# Fitting an antibody to the strands of CsgC

A surface built from β-strands offers a binder an awkward mixture of chemistry. On this face of the curli assembly protein CsgC from Alcaligenaceae, lysines and arginines lie among acidic residues, with small nonpolar patches between them. A binder must cover those patches while finding partners for the charges it buries.

Target sequence: MEAAGINGRNMMNADSDIQVWLERLGQAQPAVIVPYVRSASAHQLRYKLKATKAGPNGRSVIGQGGNLQVVAGQSAPLGKMTITYGPEDDCQVDVILYETGQEYARFEFECPPNGS

Starting antibody Fv: VH: QVQLVQSGAEVKKPGASVKVSCKASGYIAYIEFIHWVRQAPGQGLEWMGEIHIRRGYTNYNEKFKSRVTMTRDTSTSTVYMELSSLRSEDTAVYYCARSAGLLGFDLWGQGTTVTVSS VL: DIQMTQSPSSLSASVGDRVTITCRASQGVDIFLAWYQQKPGKAPKLLIYSADSLATGVPSRFSGSGSGTDFTFTISSLQPEDIATYYCQQSYSTSITFGQGTKLEIK

Here is the predicted structure of the unmutated complex.
């Protein structure tokens, strides 16, 4: 599935050549959210993902981690996050990328809007 | 640069209430919580509750739920924690702290000493 | 509530020693485990977040590992400025809890 990306990049590392964005796969509930990575350069990365939902009954979190080889010029998915959130919730995805044991870049996104 | 600056020390009698402020300066994440953590003399850290800055939603530690109220004023970037029906065991340093994104409590206020004495 | 139990409650070590502190959660907390350092009269300082990620500006001699219920915090070569009380903290559940603390002293 080729999904439209969501660019909510609040990047804390302006020197990174890496691009990260979110895609929501389909319109169904629960939402399936996938972060993607692309760079002009090859990278061997470790990543951590967190989705946070905050609503009237408090917050909940989902976390994932993994390793990824980025091929120059190719997009790669980091992982799938399945999460349910409604109109009264705020929902945020955080991505931290590591290279050689050091933080390389970090990104913060609002979750994609629910389908209507 | 983000800082959390708390109101000054308080001395209260049993049965009174105390309201502590925590003013943020700097950047705000999309989802940001201010937490209140207290520490009685010689004791560990005790989480009291959190407030969602954007929406004002609160979530309290059940131990304090009947006595604590957290509010915020977005126009002044200030969060308040009010603890009522004070007892001597509420004597502690009260910290506000921020959590945002993947980070733990990465920013802490300087602490507010509240002394409850007869 | 998820209880966080640290071991040991206190320890004494020499400069240059490898120091290890453990934290056990009563229920699984995934990777949502942080470590804090607190010196007397000061607010806690975040050292490790997400079980094993070093906070900005924290020396590389500090590290963390683990997931689920069993977590380890390590100082690879103890320095005099590392005298403090160390706390673990879970943020998996809506009711956040800290470990009871580990007081570290230099011999």
């Amino acid at each position: 599935m080729e999904a439209a990306g969501i660019n909510g990049r609040n990047m804390m590392n302006a020197d990174s050549d890496i691009q990260v964005w979110l895609e929501r796969l389909g319109q169904a509930q629960p939402a399936v959210i996938v972060p993607y990575v692309r760079s002009a350069s090859a990278h061997q990365l470790r990543y951590k993902l967190k989705a946070t939902k905050a609503g009237p009954n408090g917050r909940s979190v989902i976390g994932q981690g993994g390793n990824l080889q980025v091929v120059a010029g190719q997009s790669a998915p980091l992982g799938k996050m399945t999460i349910t959130y409604g109109p009264e919730d705020d929902c945020q995805v955080d991505v931290i990328l590591y290279e050689t044991g050091q933080e390389y870049a970090r990104f913060e996104f609002e979750c994609p809007p629910n389908g209507s | 640069q983000v800082q959390l600056v708390q109101s000054g020390a308080e001395v209260k009698k049993p049965g009174a209430s105390v309201k502590v402020s925590c003013k943020a300066s700097g950047y705000i994440a999309y989802i940001e919580f201010i937490h209140w953590v207290r520490q009685a003399p010689g004791q560990g850290l005790e989480w009291m509750g959190e407030i969602h800055i954007r929406r004002g939603y609160t979530n309290y530690n059940e131990k304090f739920k009947s006595r604590v109220t957290m509010t915020r004023d977005t126009s002044t970037s200030t969060v308040y924690m009010e603890l009522s029906s004070l007892r001597s065991e509420d004597t502690a340093v009260y910290y506000c702290a921020r959590s945002a994104g993947l980070l733990g409590f990465d920013l802490w206020g300087q602490g507010t000493t509240v002394t409850v004495s007869s | 509530d998820i209880q966080m139990t640290q071991s040991p409650s206190s320890l004494s070590a020499s400069v240059g020693d490898r120091v290890t502190i453990t934290c056990r959660a009563s229920q699984g907390v995934d990777i949502f485990l942080a470590w804090y350092q607190q010196k007397p009269g000061k607010a806690p300082k975040l050292l490790i977040y997400s079980a094993d990620s070093l906070a900005t500006g924290v020396p590389s001699r500090f590290s963390g590992s683990g997931s689920g219920t069993d977590f380890t915090f390590t100082i690879s070569s103890l320095q005099p400025e590392d005298i403090a009380t160390y706390y673990c903290q879970q943020s998996y559940s809506t009711s956040i809890t800290f470990g009871q603390g580990t007081k570290l002293e230099i011999k």

The structures and every effect on binding described here are a prediction model's estimates, presumably reasonable but never measured.

Each mutant was made from the best design so far, called the template, and compared with it. Antibody residues are marked HC (heavy chain) or LC (light chain) and numbered sequentially along each chain. Unmarked residues belong to the target.

## HC Ile31Val, Tyr57Arg and Leu103Met

The first mutant changed HC isoleucine 31 to valine, tyrosine 57 to arginine and leucine 103 to methionine. HC Ile31 had packed against Thr52, Ala54 and the stretch from Asp90 to Gln92. HC Tyr57 had covered Gly55 and Pro56 and hydrogen-bonded to the Glu88 backbone, while HC Leu103 grazed Arg106.

The mutant scored far below the template and had no reliable docked structure. Losing the ring over Gly55 and Pro56 may have mattered, but the three effects could not be separated.

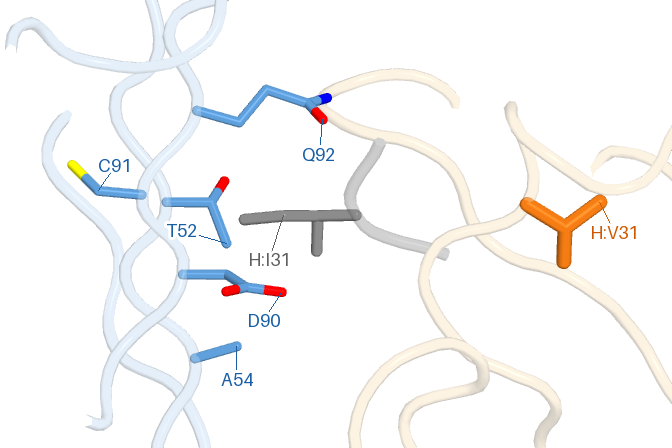
HC Ile31Val laid onto the template's pose near Thr52, Ala54 and Asp90 to Gln92, with the old side chain gray, the new one orange and target residues blue. Here and below, any dashes link polar atoms that lie close in one sampled model; the discussion ignores those that don't recur across predictions.

## LC Tyr49Glu

LC tyrosine 49, a framework residue that packed on Ile96 and hydrogen-bonded to Tyr98, was changed to glutamate.

The score was about level, and the template stayed. The glutamate gave up both contacts and formed a salt bridge with Arg106, apparently an even trade.

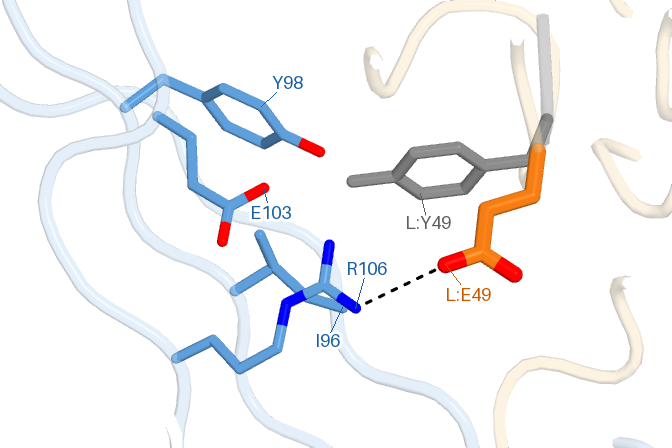
LC Tyr49Glu beside Ile96, Tyr98, Glu103 and Arg106.

## HC Tyr30Lys, Arg54Gly and Gly101Asp

HC tyrosine 30 was changed to lysine, arginine 54 to glycine and glycine 101 to aspartate. HC Tyr30 had rested on Asp90, Gln92 and Glu110 and hydrogen-bonded to Asp90. HC Arg54 had formed a salt bridge with Asp90, and the HC Gly101 backbone had bonded to Lys50.

This combination was far inferior by the score, and the model could not place it with confidence. It removed a ring and a salt bridge and added a carboxylate near Asp94, any of which could have been costly.

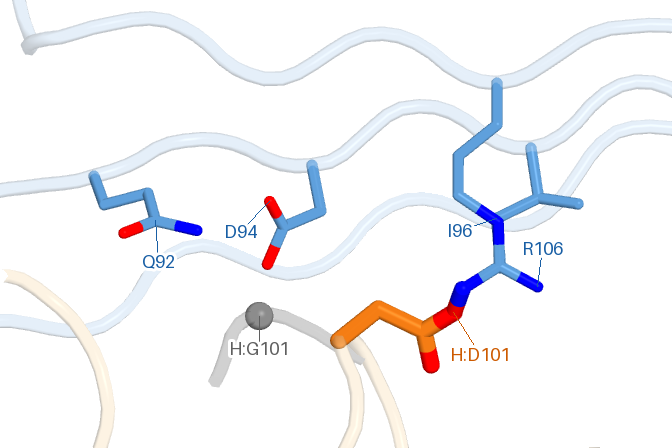
HC Gly101Asp near Gln92, Asp94, Ile96 and Arg106.

## LC Tyr92Phe and Thr94Ile

LC tyrosine 92 was changed to phenylalanine and threonine 94 to isoleucine. The old residues had only brushed Val61 and Arg59, respectively.

The mutant scored far below the template, with its placement uncertain. Two hydroxyls were gone, but such faint contacts did not explain so large a fall.

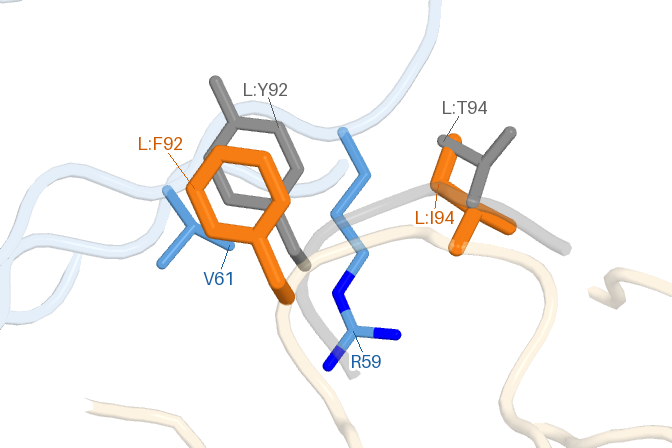
LC Tyr92Phe and Thr94Ile beside Arg59 and Val61.

## HC Tyr30Phe

HC tyrosine 30 was changed to phenylalanine, removing only a hydroxyl from the residue that lay on Asp90, Gln92 and Glu110 and hydrogen-bonded to Asp90.

The mutant scored far above the template and replaced it. The ring kept its packing, and the backbone kept a hydrogen bond to Glu108. The bond to Asp90 disappeared, but HC Arg55 gained packing on Glu88 and bonds to the backbones of Pro87 and Asp89. Asp90 already had several partners, so the hydroxyl was probably dispensable, and its removal may have let the neighboring loop settle.

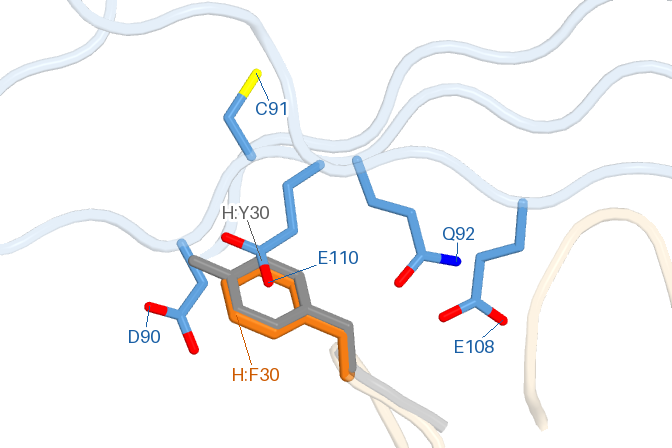
HC Tyr30Phe against Asp90, Gln92, Glu108 and Glu110.

## HC Tyr57Trp

HC tyrosine 57, which covered Gly55 and Pro56 and bonded to the Glu88 backbone, was changed to tryptophan.

The score hardly moved, and the template was retained. The larger ring extended its packing to Ala54 but lost the hydrogen bond. HC Arg55 also lost its hold on Pro87 and its packing on Glu88, and HC His52 stopped packing on Asp90. Gains and losses seemed to cancel.

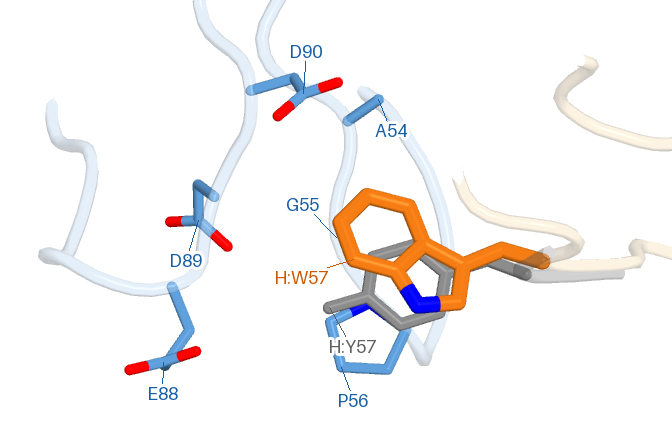
HC Tyr57Trp near Ala54, Gly55, Pro56 and Glu88.

## HC Arg55Ile with LC Phe32Tyr and Ser93Arg

HC arginine 55 was changed to isoleucine, LC phenylalanine 32 to tyrosine and LC serine 93 to arginine. HC Arg55 had paired with Asp90 and bonded to the backbone from Pro87 to Asp89. LC Phe32 had packed on Lys50 and Val61 to Gly63, and the LC Ser93 backbone had bonded to Arg59.

By the score the mutant was far inferior, and no dependable complex emerged. Isoleucine could supply none of the arginine's polar bonds, and the new arginine may have repelled Arg59, though neither was tested alone.

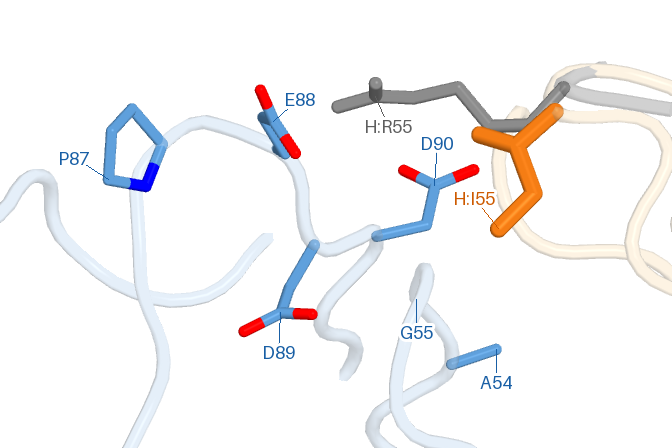
HC Arg55Ile beside Pro87, Glu88, Asp89 and Asp90.

## HC Tyr57Trp with LC Asp30Ser

HC tyrosine 57, over Gly55 and Pro56, was again changed to tryptophan, now together with LC aspartate 30 to serine. The aspartate had scarcely reached Gly63.

The pair scored above the template, and both mutations were carried forward. The tryptophan packed on Ala54, Gly55, Pro56 and Asp90, with the same neighboring losses as before. Since tryptophan alone had been neutral, the serine appeared to make the difference, at least in this pairing. It too only grazed Gly63, so its contacts did not reveal why.

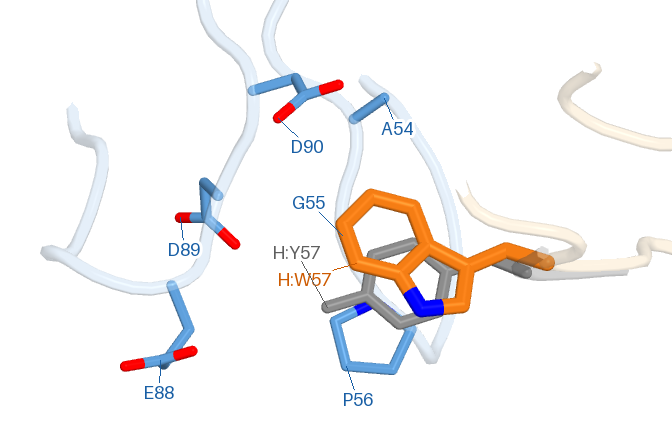
HC Tyr57Trp near Ala54, Gly55, Pro56 and Asp90.

## HC Trp57Gln and Leu102Ile

HC tryptophan 57 was changed to glutamine and leucine 102 to isoleucine. The tryptophan had covered Ala54 to Pro56 and touched Asp90, and the leucine had nestled among Lys48, Lys50, Asp94 and Ile96.

The score fell far below the template's, and the docking became unreliable. A ring was again missing from HC position 57, and isoleucine, which branches closer to the backbone, may have fitted the leucine's niche poorly.

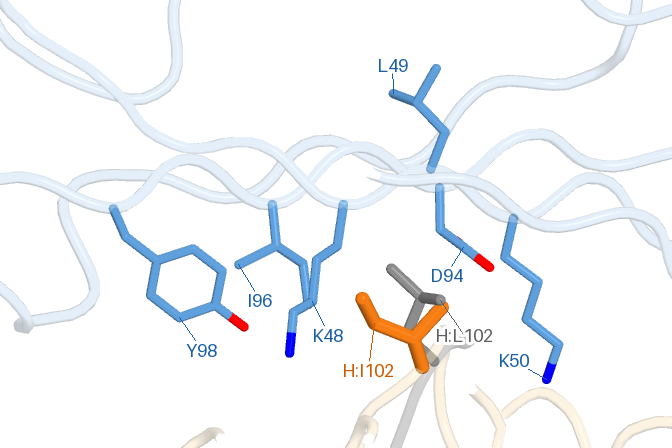
HC Leu102Ile among Lys48, Lys50, Asp94 and Ile96.

## LC Asp52Leu, Thr94Val and Ile96Leu

LC aspartate 52 was changed to leucine, threonine 94 to valine and isoleucine 96 to leucine. LC Asp52 had formed salt bridges with Arg46 and Lys48. LC Thr94 had by now bonded to the Arg59 backbone, and LC Ile96 lay at the fringe of that arginine.

Far inferior by the score, this mutant had no trustworthy binding geometry. Nonpolar groups had replaced a carboxylate and a hydroxyl, plausibly leaving their target partners unsatisfied.

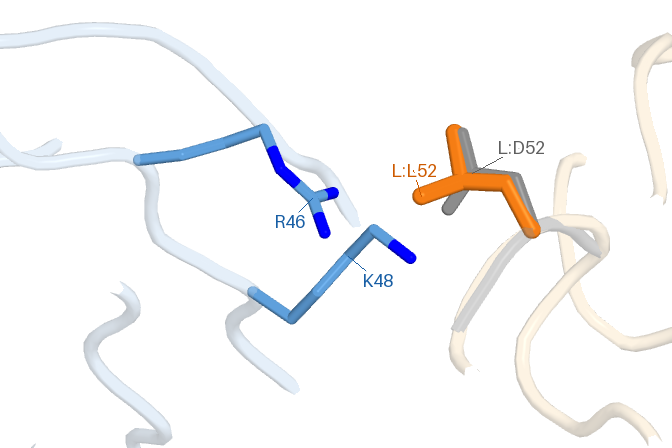
LC Asp52Leu laid onto the template's pose beside Arg46 and Lys48.

## LC Asp52Glu and Ser91Thr

LC aspartate 52, the partner of Arg46 and Lys48, was changed to glutamate. LC serine 91, whose backbone bonded to Arg59, was changed to threonine.

The mutant scored far below the template and could not be docked convincingly. Each mutation preserved the functional group and added one carbon, which suggested a tight steric requirement at one or both positions.

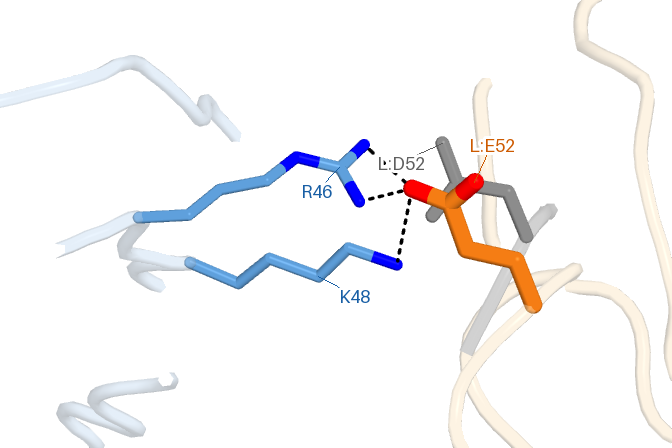
LC Asp52Glu beside Arg46 and Lys48.

## HC Phe33Tyr and Glu50Tyr

HC phenylalanine 33 and glutamate 50 were each changed to tyrosine. Both had engaged Arg59, the ring by packing and the carboxylate through a salt bridge.

The result was far inferior by the score, with no settled pose. Arg59 had lost its counter-charge, and two tyrosines may also have crowded it.

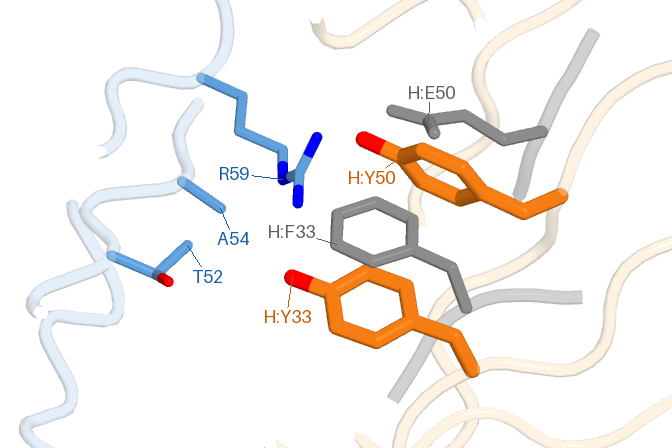
HC Phe33Tyr and Glu50Tyr near Thr52, Ala54 and Arg59.

## LC Ser53Ala and Ser91Arg

LC serine 53, hydrogen-bonded to Lys48 and Tyr98, was changed to alanine. LC serine 91, with its backbone bond to Arg59, was changed to arginine.

This mutant scored far below the template, and its complex was uncertain. Alanine lacked the bonding hydroxyl, while arginine brought bulk and like charge toward Arg59. Both mutants that enlarged LC Ser91 had fared badly, though each carried a second mutation.

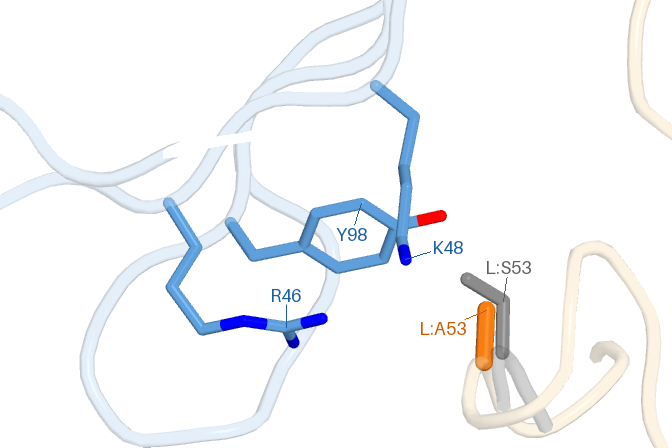
LC Ser53Ala beside Arg46, Lys48 and Tyr98.

## HC Ala29Ser and His52Tyr

HC alanine 29 was changed to serine and histidine 52 to tyrosine. The alanine had made glancing contact with Gln92 and Glu108, and the histidine had hydrogen-bonded to Asp90.

The mutant was superior by the score and became the template. The serine formed a hydrogen bond to Glu108. The tyrosine kept the bond to Asp90 and packed on it and on Ala54, while HC Arg55 ceased packing on Asp90. Both new residues offered donors to carboxylates, and either or both could have helped.

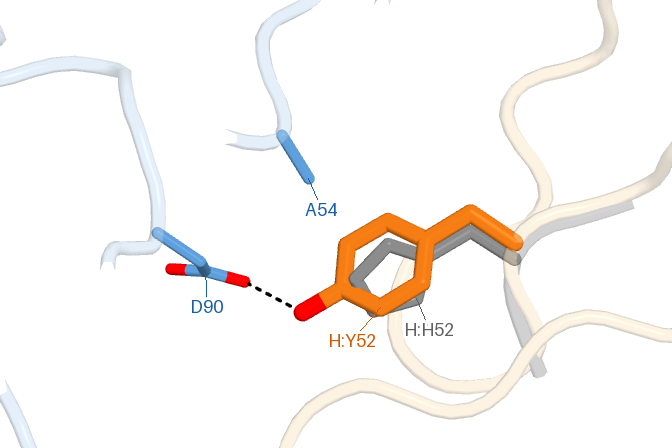
HC His52Tyr against Ala54 and Asp90.

## LC Ile31Ser and Ser53Phe

LC isoleucine 31, packed on Gly63 and Gln64, was changed to serine. LC serine 53, bonded to Lys48 and Tyr98, was changed to phenylalanine.

The pair scored below the template. The phenylalanine spread over Arg46, Tyr47, Lys48, Ile96 and Tyr98, but the serine's hydrogen bonds vanished, as did that from LC Tyr49 to Tyr98. LC Ser31 merely skimmed Lys48. The added packing apparently did not repay the combined losses.

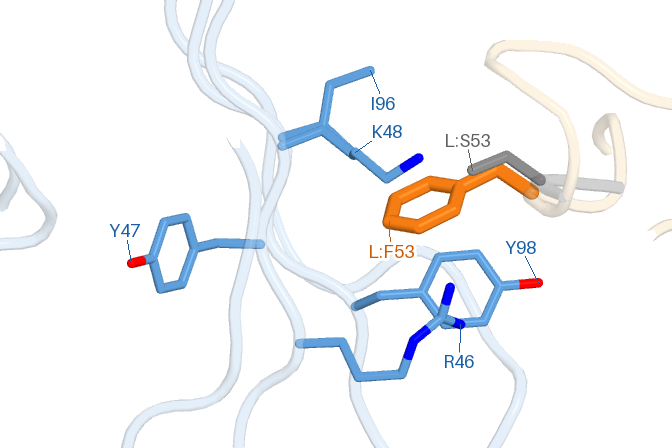
LC Ser53Phe over Arg46, Tyr47, Lys48, Ile96 and Tyr98.

## HC Leu103His with LC Ala51Ile and Tyr92Leu

HC leucine 103 was changed to histidine, LC alanine 51 to isoleucine and LC tyrosine 92 to leucine. HC Leu103 had packed on Arg106, LC Ala51 had no lasting target contact, and LC Tyr92 brushed Arg59 and Val61.

The mutant scored above the template, and all three mutations were kept. The histidine packed on Ile96 and Arg106 and hydrogen-bonded to Glu103 and Arg106. An imidazole can both donate and accept, which suits neighbors of opposite charge. The LC positions gained no contacts, but their contribution could not be excluded.

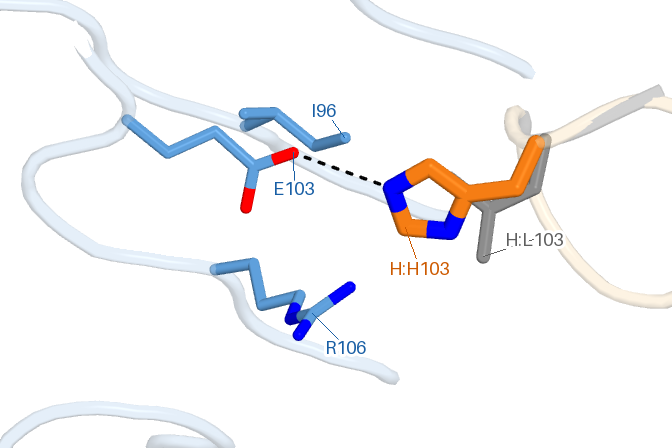
HC Leu103His among Ile96, Glu103 and Arg106.

## HC Ile28Val, Ile31Val and Tyr52Asp

HC isoleucines 28 and 31 were each changed to valine, and tyrosine 52 to aspartate. HC Ile28 had grazed Arg9 and Glu108, and HC Ile31 had packed on Thr52 and Asp90 to Gln92. HC Tyr52 had covered Ala54 and bonded to Asp90.

The mutant was inferior by the score. HC Val28 lost touch with the target, HC Val31 no longer reached Thr52, and HC Phe30 shifted from Asp90 toward Phe109. HC Asp52 placed a negative charge beside Asp90, a likely source of repulsion. The complex still formed in the model, so valine at HC position 31 probably did not by itself explain the first mutant's collapse.

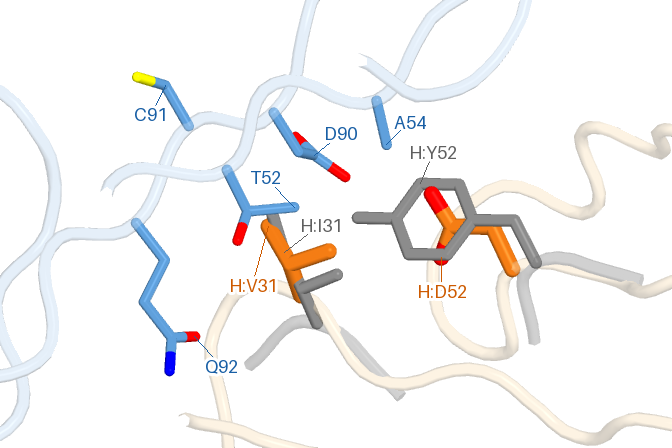
HC Ile31Val and Tyr52Asp near Thr52, Ala54, Asp90 and Gln92.

## The resulting design

The best design carried HC Ser29, Phe30, Tyr52, Trp57 and His103 with LC Ser30, Ile51 and Leu92. It scored far above the starting antibody, and its interface was predicted with confidence. In that model LC Ser30 also hydrogen-bonded to the Gly63 backbone.

Final sequence: VH: QVQLVQSGAEVKKPGASVKVSCKASGYISFIEFIHWVRQAPGQGLEWMGEIYIRRGWTNYNEKFKSRVTMTRDTSTSTVYMELSSLRSEDTAVYYCARSAGLHGFDLWGQGTTVTVSS VL: DIQMTQSPSSLSASVGDRVTITCRASQGVSIFLAWYQQKPGKAPKLLIYSIDSLATGVPSRFSGSGSGTDFTFTISSLQPEDIATYYCQQSLSTSITFGQGTKLEIK

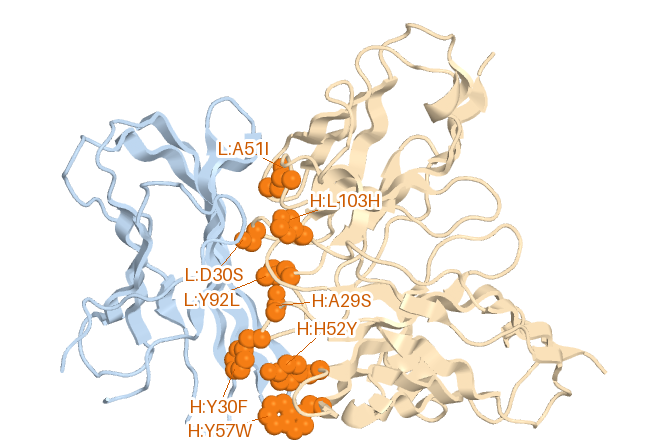
The final complex, with the target pale blue, the binder pale orange and side chains that differ from the start as orange spheres.

## What this target wants from a binder

The predictions favored meeting each charged patch with complementary groups. Asp90 was held by HC Arg54, Arg55 and Tyr52, and Glu108 accepted a bond from HC Ser29. Arg59 lay against HC Glu50 and Phe33 and bonded to the backbone of the third LC loop. Arg46 and Lys48 paired with LC Asp52, Lys48 and Tyr98 bonded to the small hydroxyl of LC Ser53, and Glu103 and Arg106 shared HC His103.

Between these polar anchors, the favored designs packed rings and aliphatic chains. The clearest single gain came from phenylalanine in place of tyrosine at HC position 30. An aromatic at HC position 57 covered Gly55 and Pro56, HC Ile31 reached Thr52, HC Leu102 sat between Lys50 and Ile96, and LC Ile31 and Phe32 covered the strand around Gly63.

The predictions disfavored mutants that removed salt bridges, placed like charges together, enlarged LC Ser91, or took the hydroxyl from LC Ser53 or Thr94. Because those mutations all came in combinations, each is a caution rather than a proven rule.